# An antibody Fv against a ClpX-type ZB domain: substitutions at the interface

A lone arginine gives this binding site its character. It lies on an exposed loop with a glutamate just before it, so positive and negative charge sit side by side, close to a greasy patch that includes a tryptophan. The target is the ClpX-type ZB domain-containing protein from a Phycisphaerae bacterium, and the binder is an antibody Fv. Structures and outcomes here are all computed: each verdict is a structure prediction model's opinion of the interface, not a bench measurement.

Target sequence: MHRPGSDPQDMQPTDFLCDFCERPWSERTPFIEGHHGSCICGDCLSLAIVERRGGGTASSGSCTMCLEHREDLRWRSPRRDASICDRCIDQATTVFGKDRSIDWSPPAA

Starting binder, heavy and light chains: VH: EVQLVESGGGLVQPGGSLRLSCAASGFTFSFAAMHWVRQAPGKGLEWVGAISPYDGATNYADSVKGRFTISADTSKNTAYLQMNSLRAEDTAVYYCARVSGGSSFGPFSYWGQGTLVTVSS VL: DIQMTQSPSSLSASVGDRVTITCRASQVIDDYLAWYQQKPGKAPKLLIYAADRLQSGVPSRFSGSGSGTDFTLTISSLQPEDFATYYCQQQRVNSWTFGQGTKVEIK

The predicted pose of the binder on its target:
């Protein structure tokens, strides 16, 4: 999401916030951007992966990252009104895992 | 493996136009920003512009604004640099570069080998 | 725009020497600073990001330090393959400014 008070005609790197924890973008924490300026940081992605192993939460709402409506299990942020579907978790994990320039690994099983 | 290959460089007269391509492989193209960086012979690196993932937002250096246009075709995993009203000072090797997957911002982790543009009478 | 100034513009050193290159930003950029190596006829290669983090596959003799406006790239023991030009780059604002470069020559 965009930081409140950011200039949409002159977006700066730190004007992008994680939709799941509100952390601003930084080079020390990898981000994945989704539709309509949505973002998930590596720490929130790790938490989503761990908590998904426990079953997730059924939802009929839209995924924050892809905006699709499906009756599937979601991970909901404990800190914001944001959720991420299994497909987006898998895509984000694949993007980070295949990119050697990203300092992130999936949590151990 | 992430790989970037530039093409379309060549000799062009002042006032002319040229389109460069940057073909990408080994990642999902629409998830990370693509940048163009140029280097005049014997000179340093100069950022030219970028296109952001998903929304296609573009940003340009002042030296090229209004003359250059960046676009992308996600179905071909290719970014383009359309250069119009070319000047002698635009003579350079043009690199495409990509940030780490998934973000509009970050270090330029991947670079192509460059394509030479020469603007001369 | 943020101006990035490197020092020195060039240097010569022997294999095994410790080499230090500095980069100064015209305004505070926190730790949003990258270092690149470029060998003649080759594309630049990312060495350091976030001022002090080593990119994967980069030898441990390279290190970065600094925050705010003053940054340093150090090569602890110069090797023959380190003959190159080094660039810093700010990543705090969307102009992505590079320093002018530092050429390192090896005897």
């Amino acid at each position: 999401m965009h930081r409140p008070g950011s200039d949409p005609q002159d977006m700066q790197p730190t004007d992008f916030l994680c939709d799941f924890c509100e952390r601003p973008w930084s080079e020390r924490t990898p981000f994945i951007e989704g539709h309509h300026g949505s973002c998930i940081c590596g720490d929130c992605l790790s938490l989503a992966i761990v908590e998904r192993r426990g079953g997730g939460t059924a939802s009929s709402g839209s995924c924050t990252m892809c905006l699709e409506h499906r009756e599937d299990l979601r991970w909901r942020s404990p800190r914001r009104d944001a959720s991420i579907c299994d497909r987006c978790i898998d895509q984000a994990t694949t993007v980070f895992g295949k990119d050697r320039s990203i300092d992130w690994s999936p949590p151990a099983a | 493996e992430v790989q970037l290959v530039e093409s379309g460089g060549g000799l062009v007269q002042p006032g002319g136009s040229l389109r460069l391509s940057c073909a990408a492989s080994g990642f999902t193209f629409s998830f990370a920003a693509m940048h163009w960086v140029r280097q005049a012979p014997g000179k340093g690196l100069e950022w030219v512009g970028a296109i952001s993932p998903y929304d296609g937002a573009t940003n340009y250096a002042d030296s090229v604004k209004g003359r250059f246009t960046i676009s992308a075709d996600t179905s071909k995993n290719t970014a383009y640099l359309q250069m119009n009203s070319l000047r002698a000072e635009d003579t350079a090797v043009y690199y495409c570069a990509r940030v780490s997957g998934g973000s509009s911002f970050g270090p330029f982790s991947y670079w192509g080998q460059g394509t030479l543009v020469t603007v001369s009478s | 725009d943020i101006q990035m100034t490197q020092s020195p513009s060039s240097l010569s050193a022997s294999v095994g020497d410790r080499v230090t290159i500095t980069c100064r930003a015209s305004q505070v950029i926190d730790d949003y600073l990258a270092w690149y190596q470029q060998k003649p006829g080759k594309a630049p290669k990312l060495l350091i990001y976030a001022a002090d983090r080593l990119q994967s596959g980069v030898p441990s003799r390279f290190s970065g330090s600094g925050s705010g406006t003053d940054f340093t790239l150090t090569i602890s023991s110069l090797q023959p393959e380190d003959f190159a030009t080094y660039y810093c780059q700010q990543q705090r604002v969307n102009s992505w400014t590079f320093g002018q470069g530092t050429k390192v020559e090896i005897k």

Numbering runs sequentially along each chain; H: and L: mark binder residues. The arginine is target R28, which the model pairs with L:D31 and L:D52. Its neighbour, target E27, lies under L:Q91. On the heavy side, the CDR-H3 loop runs along the strand residue target E33 and places H:F105 among target Q12, P13, F16 and W25.

## H:S104K

H:S104K is evaluated for its effect on binding to the target, and the predicted call is unfavorable against the starting design. H:S104, in CDR-H3, hydrogen-bonds to target E33 through both backbone and side chain. With lysine, the model no longer places the interface confidently. Opposite charge alone evidently doesn't rescue the site; the long side chain probably fits poorly where a small hydroxyl sat. The start remains the best design so far.

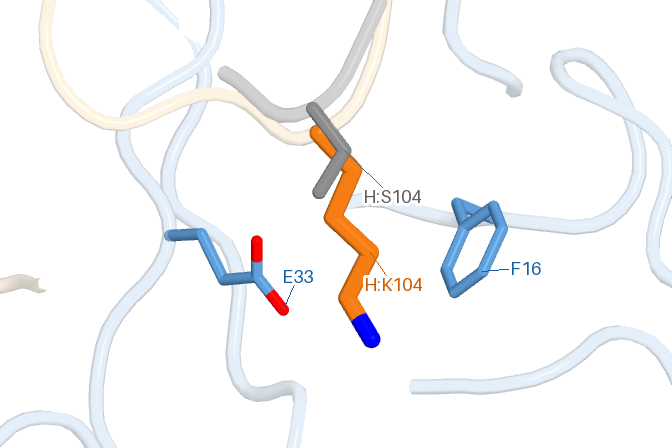
Close-up of H:S104K beside target F16 and E33, with the old side chain gray, the new one orange and target residues blue. These views use one predicted model apiece and draw its polar contacts as dashes; some don't hold up in repeat predictions, and the text doesn't count them.

## H:G101K

Introduced into the best design so far, H:G101K produces a large predicted loss in binding to the target. H:G101, in CDR-H3, makes a backbone hydrogen bond to target D99. The mutant has no reliable modelled pose, so its contacts can't be read. A likely problem is bulk, since glycine has no side chain and lysine has a long one. The start is kept.

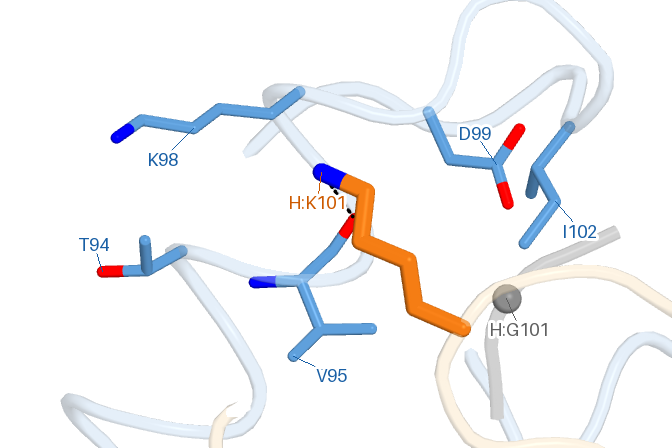
Close-up of H:G101K with target T94, V95, K98, D99 and I102.

## H:F105Y

Entry type: variant. Change: H:F105Y. Verdict: predicted strongly destabilizing for binding relative to the best design so far. H:F105 is the CDR-H3 ring resting on target Q12, P13, F16 and W25. Tyrosine keeps the ring but adds a hydroxyl, and the model loses confidence in the complex. The likely reason is that a polar group is unwelcome in this mostly hydrophobic pocket. The start still leads.

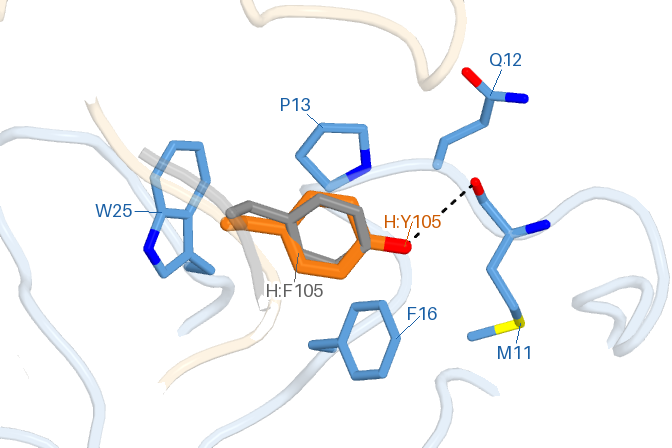
Close-up of H:F105Y with target M11, Q12, P13, F16 and W25.

## H:G101M with H:F105M

Scored H:G101M together with H:F105M. Verdict: a large predicted loss against the best design so far. Before the change, H:G101 bonds to target D99 through its backbone and H:F105 fills the greasy pocket; afterwards neither methionine is placed with confidence. Extra bulk at 101 may again contribute, but the pair can't be separated, so methionine at 105 is not judged on its own. The start stays.

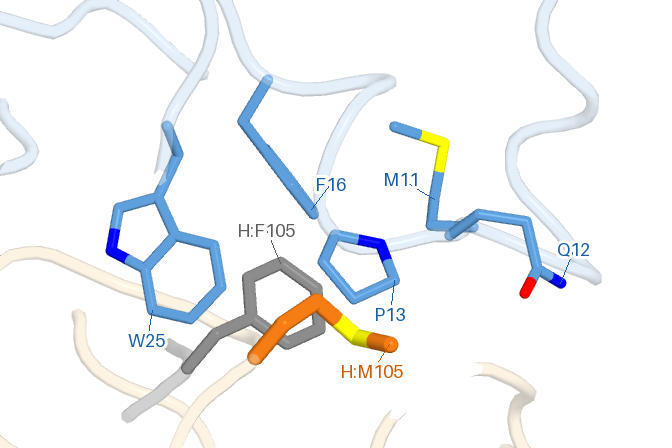
Close-up of H:F105M with target M11, Q12, P13, F16 and W25.

## L:D31E

L:D31E is evaluated for its effect on binding to the target, and the predicted call is strongly unfavorable compared with the best design so far. L:D31, in CDR-L1, forms a salt bridge with target R28. Glutamate carries the same charge on a longer side chain, yet the modelled pose becomes unreliable. Length, rather than charge, is the plausible culprit. The start is carried forward.

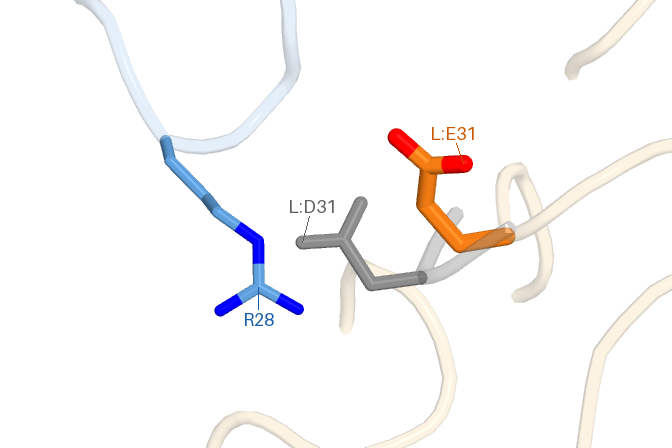
Close-up of L:D31E with target R28.

## L:R53P with L:S56L

Introduced into the best design so far, L:R53P and L:S56L together produce a large predicted loss in binding to the target. Both sit in CDR-L2. L:R53 pairs with target D103 and hydrogen-bonds to the backbone of target R28, despite lying near that like charge; L:S56 only grazes target R100. The mutant has no dependable pose. Proline can't replace arginine's charge, which may matter, though the leucine's share is unknown. The start remains best.

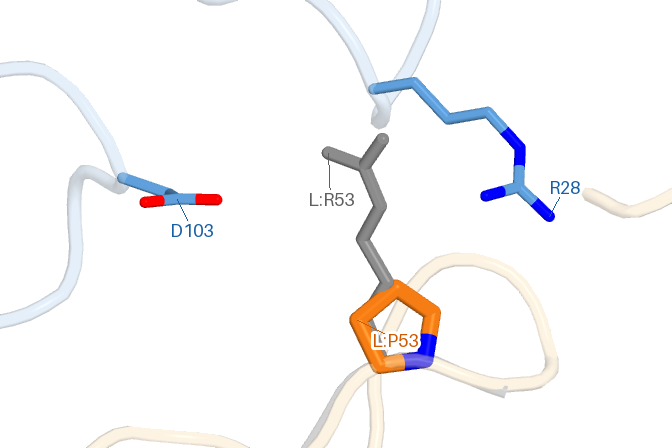
Close-up of L:R53P laid onto the earlier design's pose, with target R28 and D103.

## H:Y54S with H:S100I

Entry type: variant. Change: H:Y54S plus H:S100I. Verdict: predicted strongly destabilizing for binding relative to the best design so far. H:Y54, in CDR-H2, lies against target E33, G34 and H35, while H:S100, in CDR-H3, hydrogen-bonds to target S101 and touches target I102. No trustworthy pose emerges. Serine lacks the aromatic surface and isoleucine lacks the hydroxyl; either loss could contribute. The start is unchanged.

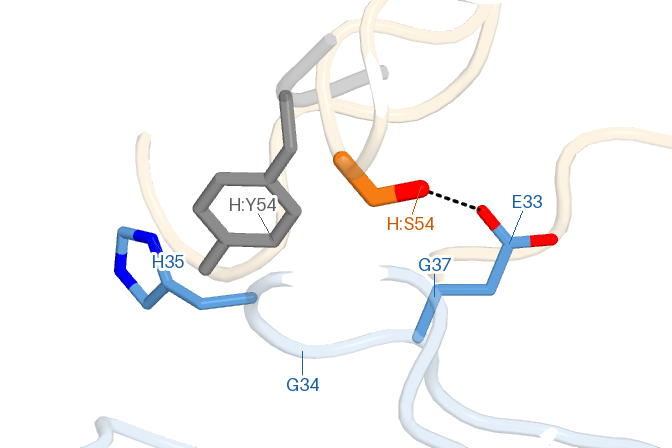
Close-up of H:Y54S with target E33, G34, H35 and G37.

## H:F105V with L:Q91R

Scored H:F105V together with L:Q91R. Verdict: a predicted gain over the best design so far. H:V105 still rests on target P13, F16 and W25, giving up only Q12. In CDR-L3, L:R91 keeps the contact with target E27 and adds a salt bridge. H:S103 trades its hydrogen bond to target W25 for contacts with F31 and E33, and L:R92 loses its bond to T14. Opposite charges at 91 offer a plausible reason, but the two substitutions aren't tested apart. This mutant becomes the best design so far.

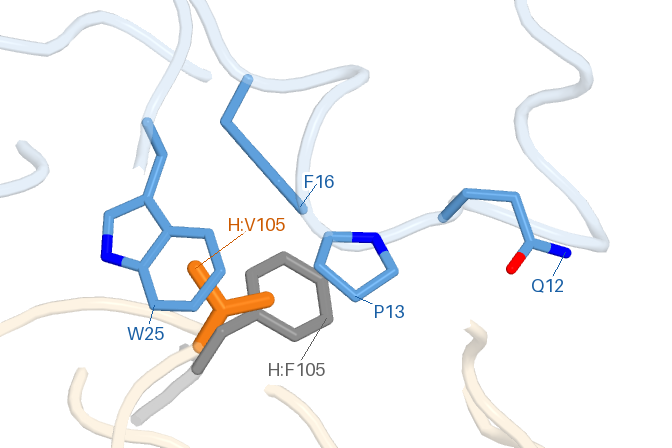
Close-up of H:F105V with target Q12, P13, F16 and W25.

## L:Y49D

L:Y49D is evaluated for its effect on binding to the target, and the predicted call is unfavorable against the new best design. L:Y49 is a framework residue lightly touching target E27 and D103. Aspartate instead sits near E27 with the same negative charge, and repulsion is the likely cost. L:R53 also shifts, losing its packing on target R28. The H:V105, L:R91 design is kept.

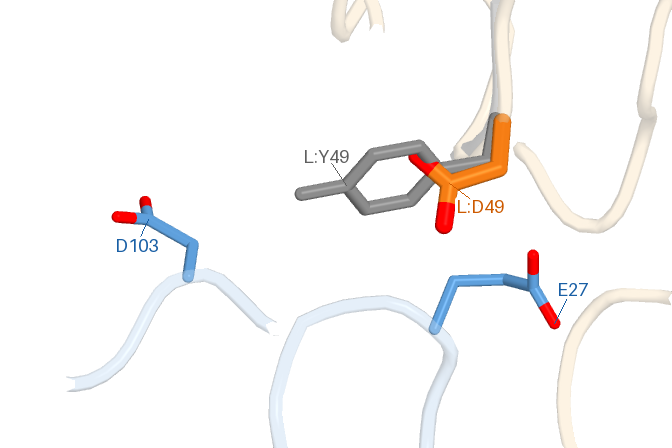
Close-up of L:Y49D with target E27 and D103.

## L:D52E

Introduced into the best design so far, L:D52E produces no net predicted change in binding to the target. This CDR-L2 acid forms a salt bridge with target R28, and glutamate forms it too. The retained charge pair probably explains the even result. L:R92 regains its hydrogen bond to target T14, without visible benefit. The best design stays as it was.

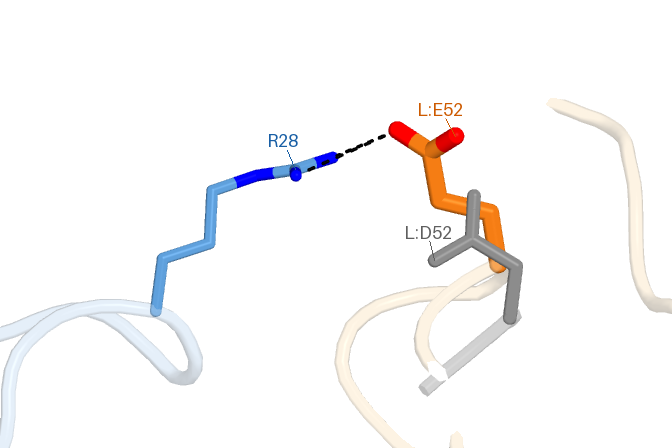
Close-up of L:D52E with target R28.

## H:Y110H with L:V93P

Entry type: variant. Change: H:Y110H plus L:V93P. Verdict: predicted strongly destabilizing for binding relative to the best design so far. In CDR-H3, H:Y110 hydrogen-bonds to target D99 and packs against D99 and S101; histidine hardly reaches them. In CDR-L3, L:P93 gains contact with target M11, Q12, P13 and F16. Meanwhile L:D31 loses its salt bridge with target R28, a plausible cost that can't be assigned to either substitution. The best design is unchanged.

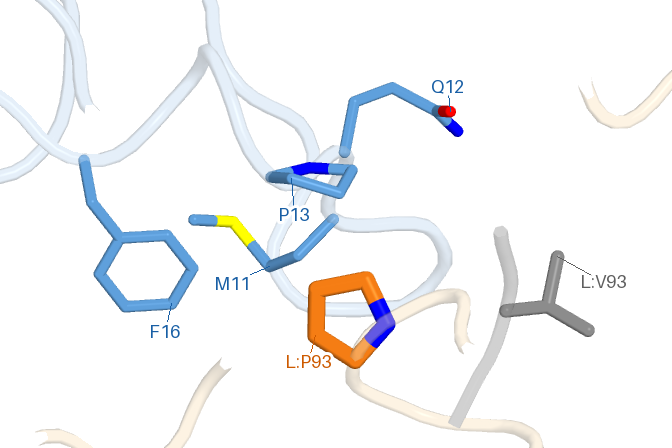
Close-up of L:V93P, the old binder laid onto the new pose, with target M11, Q12, P13 and F16.

## H:G101R

Scored H:G101R. Verdict: a predicted loss against the best design so far. The backbone hydrogen bond to target D99 survives, so its absence can't be the reason. H:Y54 lets go of target G34 and H35, and H:S103 leaves F31. A bulky side chain in place of glycine may push neighbouring contacts aside. The mutant is set aside.

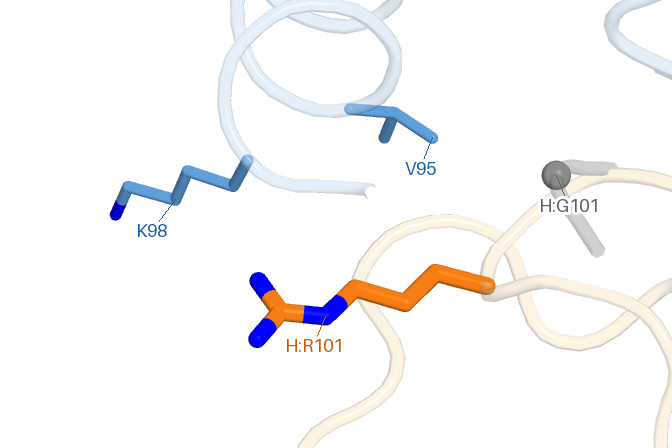
Close-up of H:G101R, the old binder laid onto the new pose, with target V95 and K98.

## H:S104F

H:S104F is evaluated for its effect on binding to the target, and the predicted call is unfavorable against the best design so far. H:S104 now touches target F16 as well as bonding twice to E33. Phenylalanine keeps the F16 contact but loses both hydrogen bonds. Its side chain can't form such a bond, which likely outweighs any aromatic contact. The best design stands.

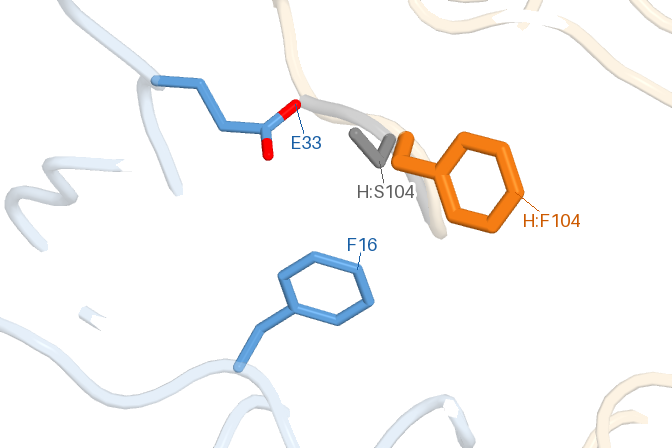
Close-up of H:S104F with target F16 and E33.

## H:F31R with L:S56Q

Introduced into the best design so far, H:F31R and L:S56Q together produce no net predicted change in binding to the target. In CDR-H1, arginine swaps packing on target I32 for a hydrogen bond to H35. In CDR-L2, glutamine packs on target R100, which serine only brushes. H:Y110 loses contact with S101. These exchanges may offset one another. The best design is retained.

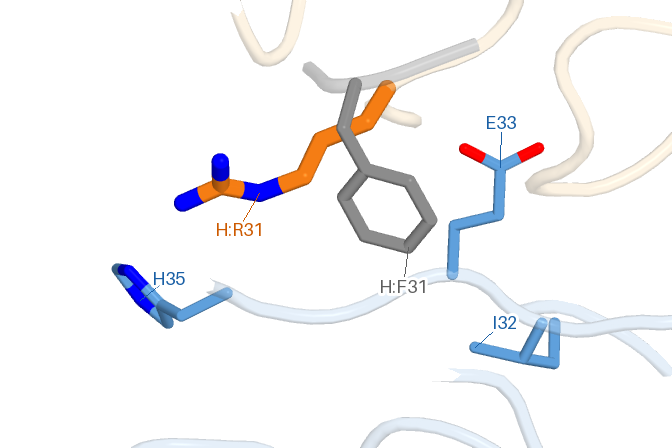
Close-up of H:F31R with target I32, E33 and H35.

## H:G101P

Entry type: variant. Change: H:G101P. Verdict: predicted destabilizing for binding relative to the best design so far. Proline only skims target D99 and I102, and the backbone hydrogen bond to D99 disappears. H:S103 also loses target F31 and E33. Proline's rigidity, added to its extra bulk, plausibly disturbs the loop. Glycine stays in the best design.

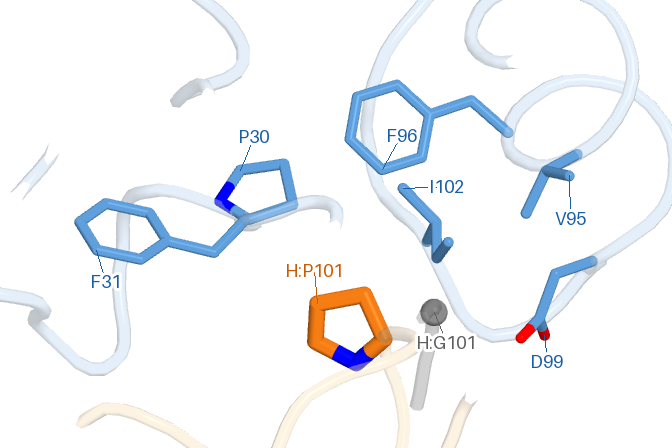
Close-up of H:G101P with target P30, F31, V95, F96, D99 and I102.

## H:S100K with L:A50V

Scored H:S100K together with L:A50V. Verdict: a large predicted loss against the best design so far. H:S100 hydrogen-bonds to target S101; L:A50, in CDR-L2, packs on target E27 and R28 and bonds to R28 through its backbone. The mutant's pose is too uncertain to interpret. Both side chains grow, so crowding is possible at either site. Neither substitution is kept.

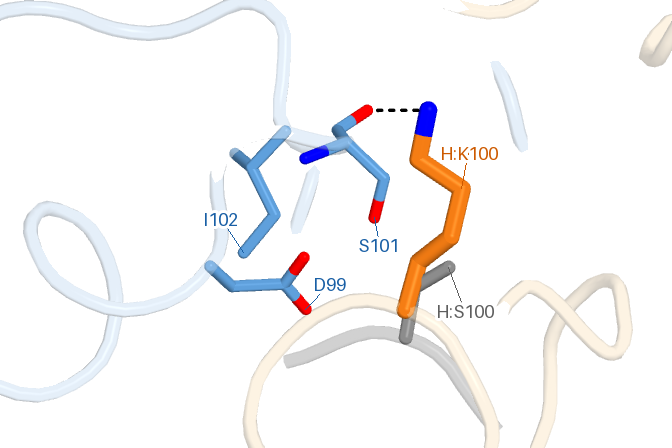
Close-up of H:S100K with target D99, S101 and I102.

## H:G102D

H:G102D is evaluated for its effect on binding to the target, and the predicted call is strongly unfavorable against the best design so far. The backbone-to-backbone hydrogen bond between this CDR-H3 position and target E33 persists, but the new side chain lands on target V95. A charged group against a hydrophobic valine is a likely penalty. Glycine is retained.

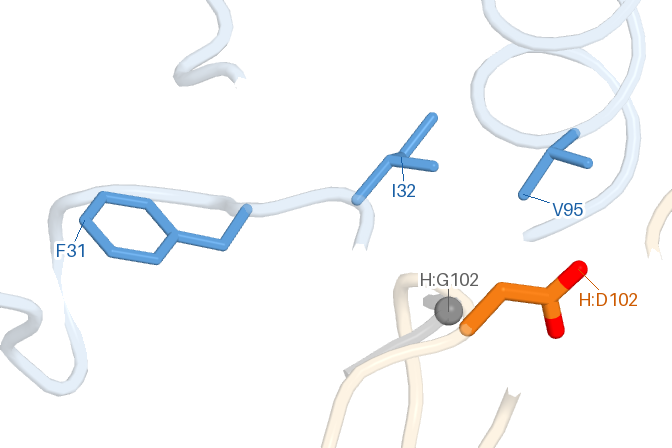
Close-up of H:G102D with target F31, I32 and V95.

## H:D55N

Introduced into the best design so far, H:D55N produces a predicted gain in binding to the target. H:D55, in CDR-H2, has no steady target contact, and asparagine merely brushes target P8. H:Y54 moves from target G34 to G37, and L:R92 bonds to T14 again. Both shifts also appear in mutants that don't improve, so the contacts don't explain this gain. This mutant becomes the best design so far.

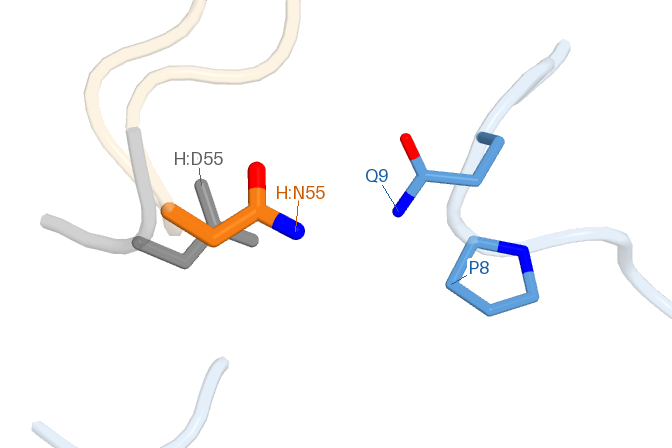
Close-up of H:D55N with target P8 and Q9.

## The final design

The overall best design is this last mutant, carrying H:D55N, H:F105V and L:Q91R. It is predicted to bind far better than the start, with a confidently modelled interface.

Final binder, heavy and light chains: VH: EVQLVESGGGLVQPGGSLRLSCAASGFTFSFAAMHWVRQAPGKGLEWVGAISPYNGATNYADSVKGRFTISADTSKNTAYLQMNSLRAEDTAVYYCARVSGGSSVGPFSYWGQGTLVTVSS VL: DIQMTQSPSSLSASVGDRVTITCRASQVIDDYLAWYQQKPGKAPKLLIYAADRLQSGVPSRFSGSGSGTDFTLTISSLQPEDFATYYCQQRRVNSWTFGQGTKVEIK

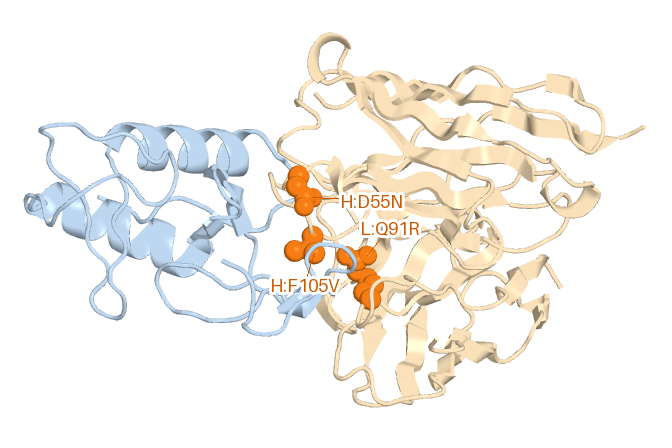
The whole final complex, target pale blue and binder pale orange, with side chains that differ from the start as orange spheres.

## What this target wants from a binder

The predictions favor acids facing target R28. At L:31 aspartate is preferred and the longer glutamate is not; at L:52 either works. Next door, target E27 appears to suit a positive partner such as L:R91, though that substitution arrived with H:F105V, and a negative charge at L:49 is best avoided.

In CDR-H3, H:101 favors glycine: lysine, arginine and proline each score worse alone. H:G102 is also worth keeping, since aspartate is costly there. H:104 favors serine, which bonds to target E33, over lysine or phenylalanine.

The pocket of target P13, F16 and W25 wants a hydrophobic side chain at H:105. Valine is favored in combination with L:R91, tyrosine is disfavored, and methionine remains unresolved. Asparagine is preferred to aspartate at H:55, for reasons the contacts leave open.

Some positions carry less certain lessons. H:Y54, H:S100, H:Y110, L:A50 and L:R53 make modelled contacts worth preserving, but they change only in losing pairs. H:F31 and L:S56 seem more tolerant, as arginine and glutamine there, introduced together, leave the prediction level.